# Changing a nanobody against a Streptomyces glutaredoxin-like protein

The target is a glutaredoxin-like protein from Streptomyces, possibly just one domain of it. The nanobody's site spans a helix, neighboring strands and loops, and the edge of another helix.

Target sequence: MQGTLTMYSTTWCGYCRRLKSQLDREGISYVEINIEEDPQSAAFVEKANNGNQTVPTVLVVPPNGGENIVMTNPSLAQVKQALAI

Starting nanobody: EVQLVESGGGLVQAGGSLRLSCAASGFTVSRGRMTWYRQAPGKEREWVAAILNETFVVYADSVKGRFTISRDNSKNTVYLQMNSLKPEDTAVYYCNVLIGTKKRRPTDYWGQGTQVTVSS

All structures and binding effects here come from models, and experiments might show something different. Residues are numbered sequentially along each chain, without an antibody numbering scheme. Each mutant is made from, and compared with, the current lead, the best design up to that point.

## 1. V57L

Q: The nanobody's Val57, in CDR2, hydrogen-bonds through its backbone to target Lys47. What does V57L do?

A: The change is predicted to be neutral. Leucine keeps the bond, which needs no particular side chain, and nanobody Lys102 gains a hydrogen bond to target Gln2. The starting design remains the current lead.

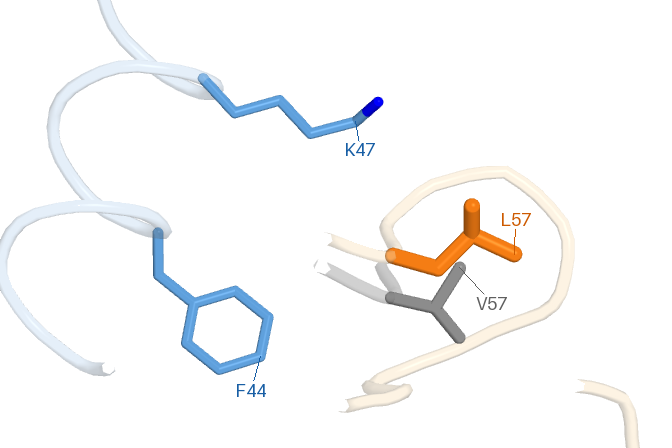
V57L near target Phe44 and Lys47, with the old side chain gray, the new one orange and target residues blue. Here and below, any dashes link polar atoms that lie close in one sampled model; a bond that most other predictions lack is treated as absent in the text.

## 2. R33F

Q: Arg33, in the nanobody's CDR1, forms a salt bridge with target Asp38, hydrogen-bonds to Ser41 and packs against Gln40 and Phe44. How does R33F fare?

A: This mutant is predicted to bind more weakly and is set aside. It cannot be placed reliably on the target. A rigid ring may fit poorly where a flexible chain lay.

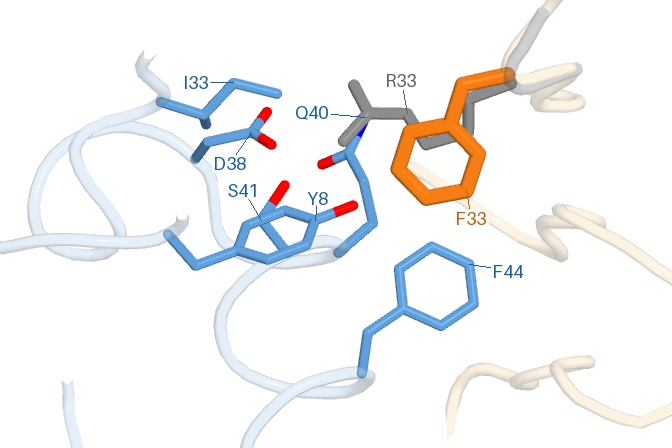
R33F laid onto the earlier design's pose, with target Asp38, Gln40, Ser41 and Phe44.

## 3. K103R

Q: Lys103, in the nanobody's CDR3, only grazes target Tyr30 and Val31. Does K103R matter?

A: Predicted binding is about the same, so the current lead stays. Arginine keeps the positive charge and makes equally faint contact.

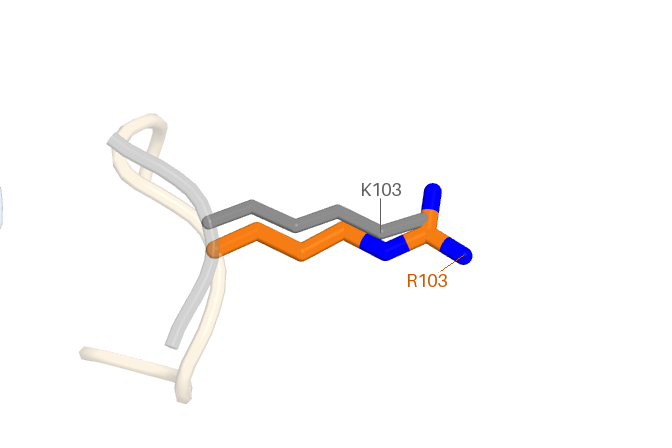
K103R, with no target residue close enough to draw.

## 4. K103V

Q: K103V swaps that same lysine, at the fringe of target Tyr30 and Val31, for a small hydrophobic residue. What follows?

A: No real effect on binding is expected, and valine is not kept. It brushes the same target residues, suggesting that the charge contributes little.

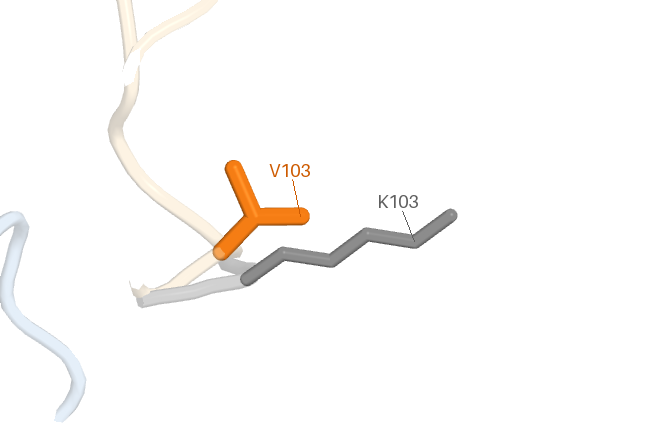
K103V, with no target residue near enough to show.

## 5. P106I

Q: The nanobody's Pro106, in CDR3, rests against target Val31. What is the effect of P106I?

A: It is predicted to be neutral and is not adopted. Isoleucine reaches target Ile33 as well as Val31, and nanobody Thr55 gains a backbone hydrogen bond to target Lys47. However, nanobody Arg104 loses its backbone pairing with target Glu32, so gains and losses may cancel.

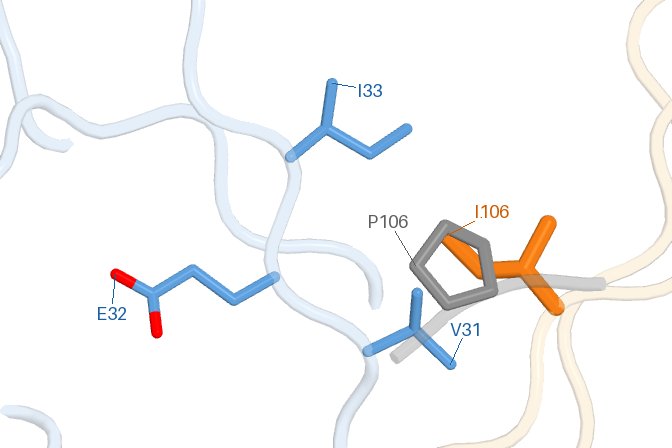
P106I beside target Val31, Glu32 and Ile33.

## 6. R31I

Q: Arg31, in the nanobody's CDR1, packs against target Met1 and Val61 and hydrogen-bonds to the backbone of Gln2. How does R31I compare?

A: Predicted binding hardly moves, and arginine stays. Isoleucine retains only the Val61 contact, while nanobody Thr55 gains a backbone hydrogen bond to target Lys47. Contacts with the target's N-terminus seem dispensable.

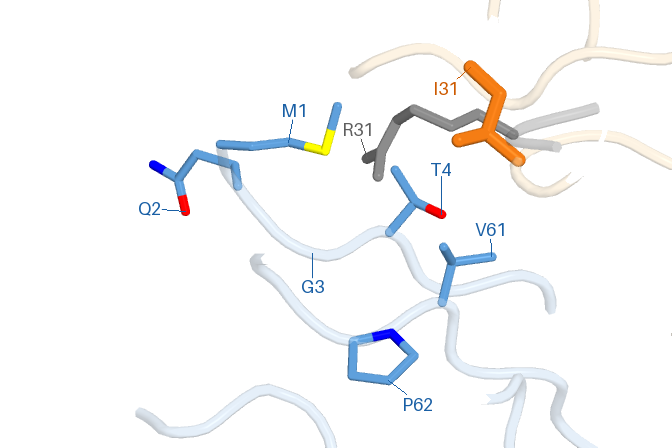
R31I with target Met1, Gln2, Val61 and nearby residues.

## 7. I51W

Q: The nanobody's Ile51, in CDR2, scarcely touches target Phe44. What happens with I51W?

A: The mutant is a poorer predicted binder, with no dependable pose, and is dropped. This position usually points into a nanobody's core, where tryptophan's bulk could disturb CDR2.

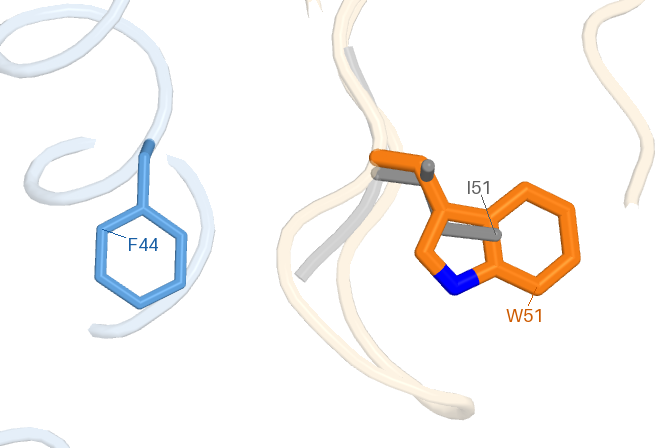
I51W near target Phe44.

## 8. K103A

Q: K103A removes most of the nanobody lysine that skims target Tyr30 and Val31. What is the result?

A: The change is predicted to be neutral, leaving the current lead in place. Alanine just grazes target Tyr30. With arginine, valine and alanine all tolerated, this side chain appears to matter little.

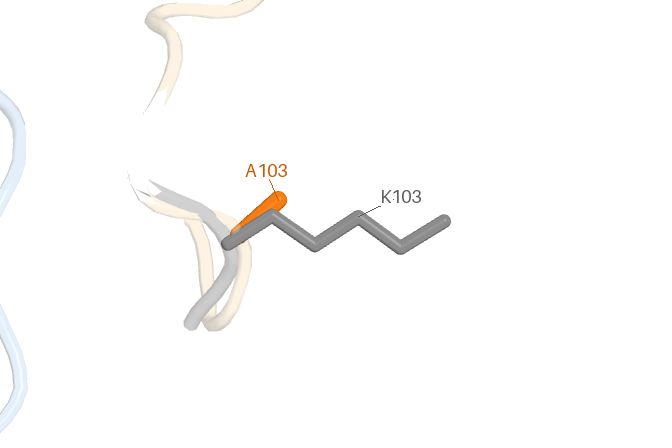
K103A, with no target residue within drawing range.

## 9. V58R

Q: Val58, in the nanobody's CDR2, packs against Ala43, Phe44 and Lys47 on the target helix. How does V58R fare?

A: Predicted binding is far weaker, so valine stays. The mutant's placement is uncertain. A long, positive side chain probably suits neither this largely nonpolar patch nor the like charge of target Lys47.

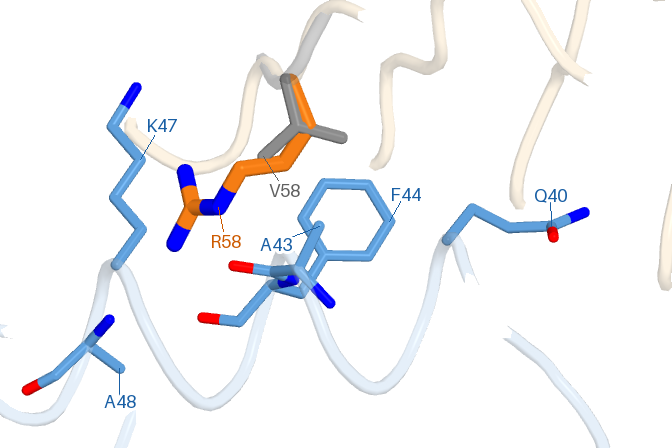
V58R laid onto the earlier design's pose, with target Ala43, Phe44, Lys47 and their neighbors.

## 10. R31Y

Q: R31Y puts an aromatic ring where the nanobody's arginine meets target Met1, Gln2 and Val61. What does it do?

A: The mutant is predicted to bind about as well and is not carried forward. Tyrosine makes no consistent target contact, further suggesting that the interface depends little on this position.

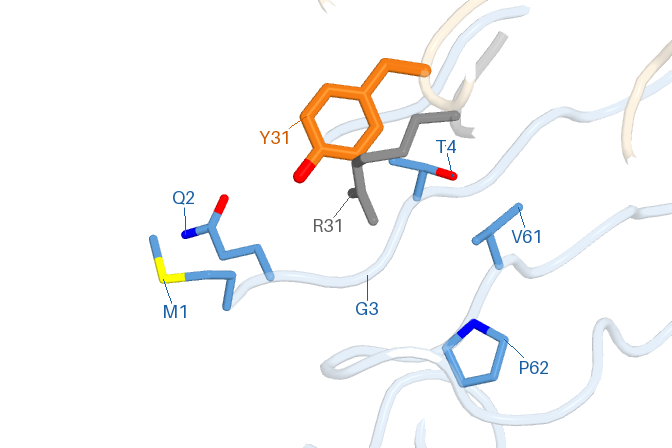
R31Y with target Met1, Gln2, Val61 and surrounding residues.

## 11. R33N

Q: R33N puts a short, polar side chain in place of the nanobody arginine that contacts target Asp38, Gln40, Ser41 and Phe44. What is the outcome?

A: The change is expected to hurt greatly and is discarded. No convincing pose emerges. Asparagine may be too short and polar to pack against target Phe44.

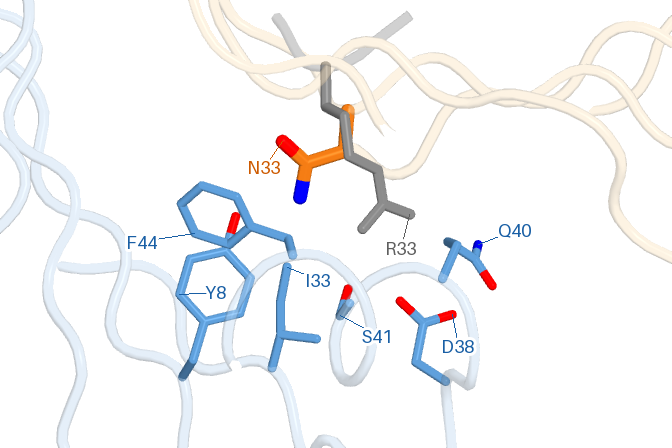
R33N among target Asp38, Gln40, Ser41 and Phe44.

## 12. I51P

Q: Nanobody Ile51 makes only marginal contact with target Phe44. How does I51P compare?

A: It is predicted to be strongly deleterious, with no trustworthy pose, and isoleucine stays. Proline lacks a backbone NH and may distort the strand leading into CDR2. Both changes here point to a structural role for isoleucine.

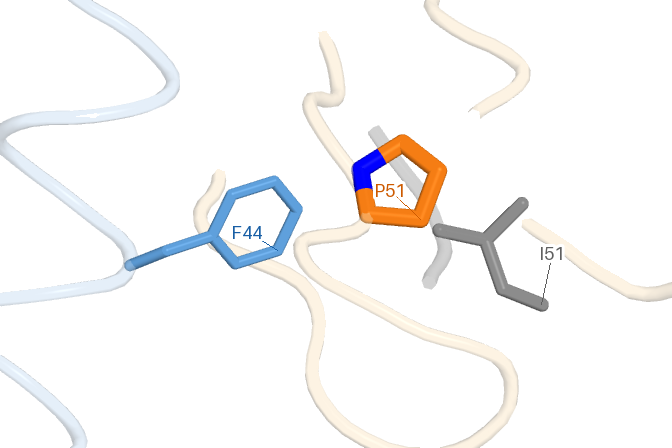
I51P laid onto the earlier design's pose, near target Phe44.

## 13. R33M

Q: R33M places methionine where the nanobody's arginine pairs with target Asp38 and touches Gln40, Ser41 and Phe44. What happens?

A: The mutant is predicted to bind more tightly and becomes the current lead. Methionine keeps only the Phe44 contact. Nanobody Ala50 now packs against target Gln40, and nanobody Leu52 trades its backbone hydrogen bond to target Asn68 for packing. Hydrogen bonds from nanobody Tyr37 to target Gln40 and nanobody Val57 to target Lys47 also disappear.

The salt bridge is therefore not essential here. Methionine shares arginine's long, flexible stem, which phenylalanine and asparagine lack, and it may pack without the cost of burying a charge.

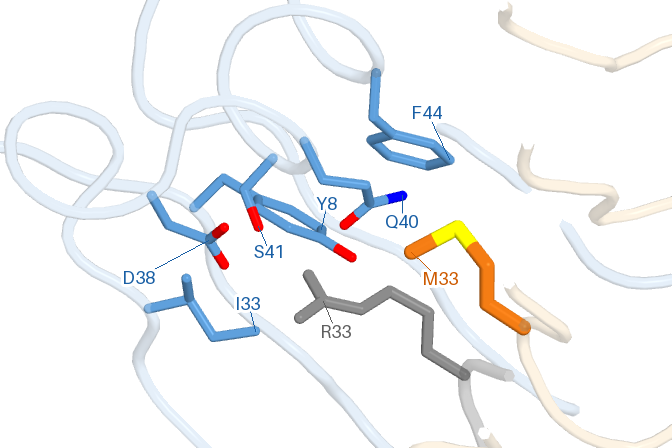
R33M with target Asp38, Gln40, Ser41 and Phe44.

## 14. T35V

Q: The nanobody's Thr35, in CDR1, lightly touches target Gln40. What does the similarly sized valine of T35V do?

A: Predicted binding is much weaker, and threonine is retained. The model finds no reliable placement. The faint contact does not explain so large an effect, though the lost hydroxyl may matter near target Gln40 or within the nanobody.

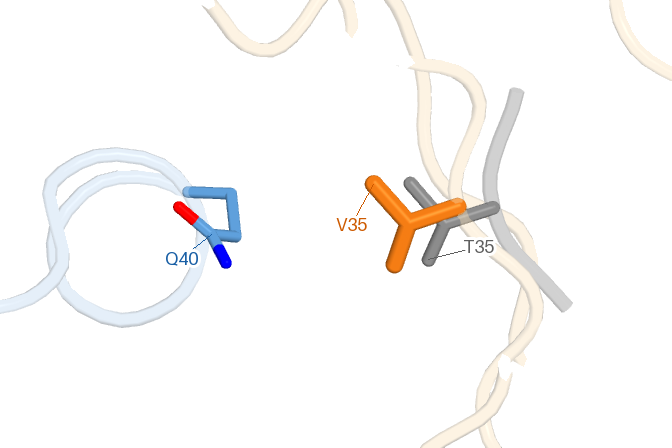
T35V beside target Gln40.

## 15. V58I

Q: In the current lead, nanobody Val58 packs only against target Lys47. What is the effect of V58I?

A: This is a better predicted binder and becomes the current lead. Isoleucine contacts target Ala43, Phe44 and Lys47, probably filling the patch with a little more hydrocarbon and none of arginine's charge. Nanobody Thr35 now packs against and hydrogen-bonds to target Gln40, and nanobody Arg104 pairs its backbone with target Glu32. Nanobody Leu52 loses contact with target Phe44.

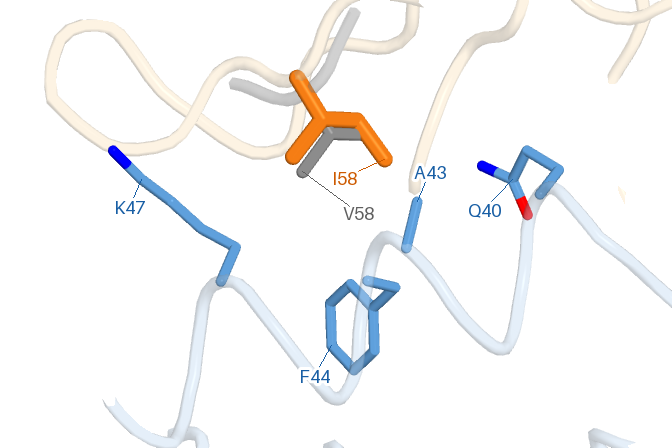
V58I against target Gln40, Ala43, Phe44 and Lys47.

## 16. L98K

Q: Leu98, in the nanobody's CDR3, is now only just in contact with target Ile33. How does L98K fare?

A: The mutant is predicted to bind much more tightly and takes over as the current lead. Lysine packs against target Ile33 and forms a salt bridge with Asp38, although nanobody Thr35 loses its hydrogen bond to target Gln40. The gain likely comes from a nonpolar stem and a charged tip each finding a partner, restoring the pairing with target Asp38 that R33M removed.

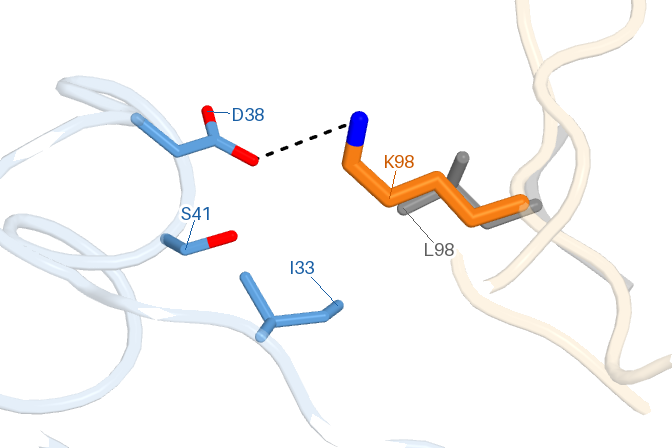
L98K with target Ile33, Asp38 and Ser41.

## 17. A50Q

Q: The nanobody's Ala50, in CDR2, sits against target Gln40. What follows from A50Q?

A: The change is expected to hurt, so alanine stays. Glutamine packs against and hydrogen-bonds to target Gln40, and nanobody Met33 gains contact with target Leu59. These added contacts do not explain the loss, but a larger polar group may be costly to bury here.

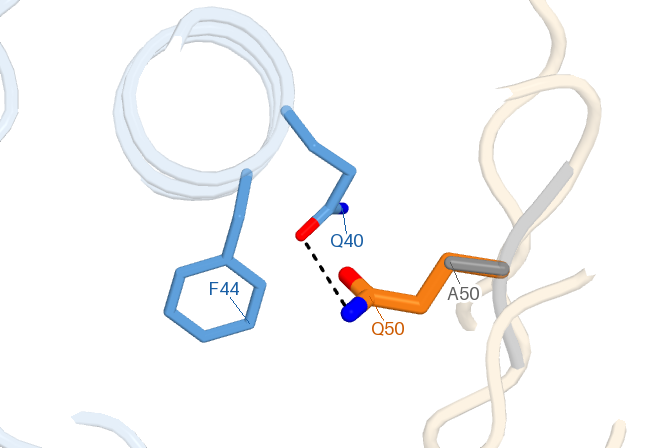
A50Q near target Gln40 and Phe44.

## 18. R105F

Q: Arg105, in the nanobody's CDR3, barely reaches target Glu32. What does R105F do?

A: Predicted binding is essentially unchanged, and the current lead stands. Phenylalanine packs against target Glu32, but a ring probably gains little from an acidic neighbor.

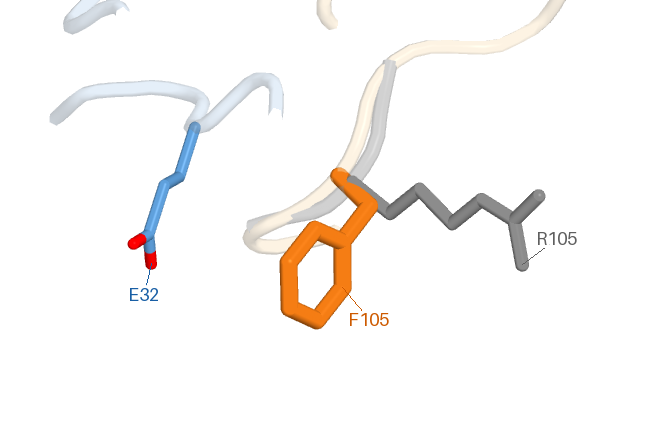
R105F beside target Glu32.

## 19. A50P

Q: A50P puts proline where the nanobody's alanine packs against target Gln40. How does it compare?

A: It is predicted to be neutral and is not kept. Proline preserves the contact, perhaps because, unlike glutamine, it is compact and nonpolar.

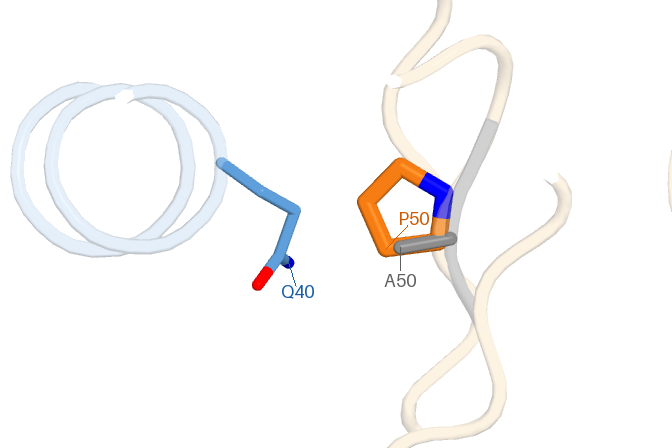
A50P against target Gln40.

## What the predictions favor

The best design carries R33M, V58I and L98K. It is a far better predicted binder than the start, and its interface is modelled with confidence.

Final nanobody: EVQLVESGGGLVQAGGSLRLSCAASGFTVSRGMMTWYRQAPGKEREWVAAILNETFVIYADSVKGRFTISRDNSKNTVYLQMNSLKPEDTAVYYCNVKIGTKKRRPTDYWGQGTQVTVSS

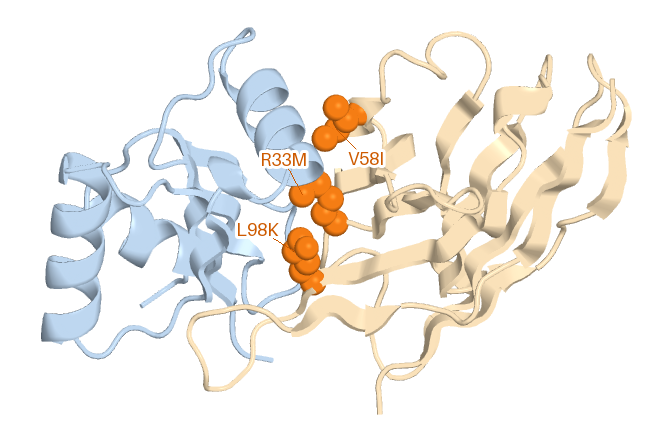
The final complex, with the target pale blue, the nanobody pale orange and the changed side chains as orange spheres.

The predictions favor hydrophobic packing along the target helix, with a flexible methionine at nanobody position 33 against target Phe44 and isoleucine at 58 across target Ala43, Phe44 and Lys47. Beside this patch, they favor lysine at 98, which lies along target Ile33 and pairs with Asp38. Near target Gln40, they favor threonine at 35 and a compact nonpolar residue at 50.

Nanobody Trp47, Leu52 and Phe56 add packing, and Arg104 makes a salt bridge with target Asp24 and a backbone bond with Glu32, though none of these nanobody positions is tested. Nanobody positions 31, 57, 103, 105 and 106 tolerate the changes tried, without predicted gain.

The changes to avoid in the nanobody are a rigid ring or short polar residue at 33, valine at 35, glutamine at 50, tryptophan or proline at 51, and arginine at 58.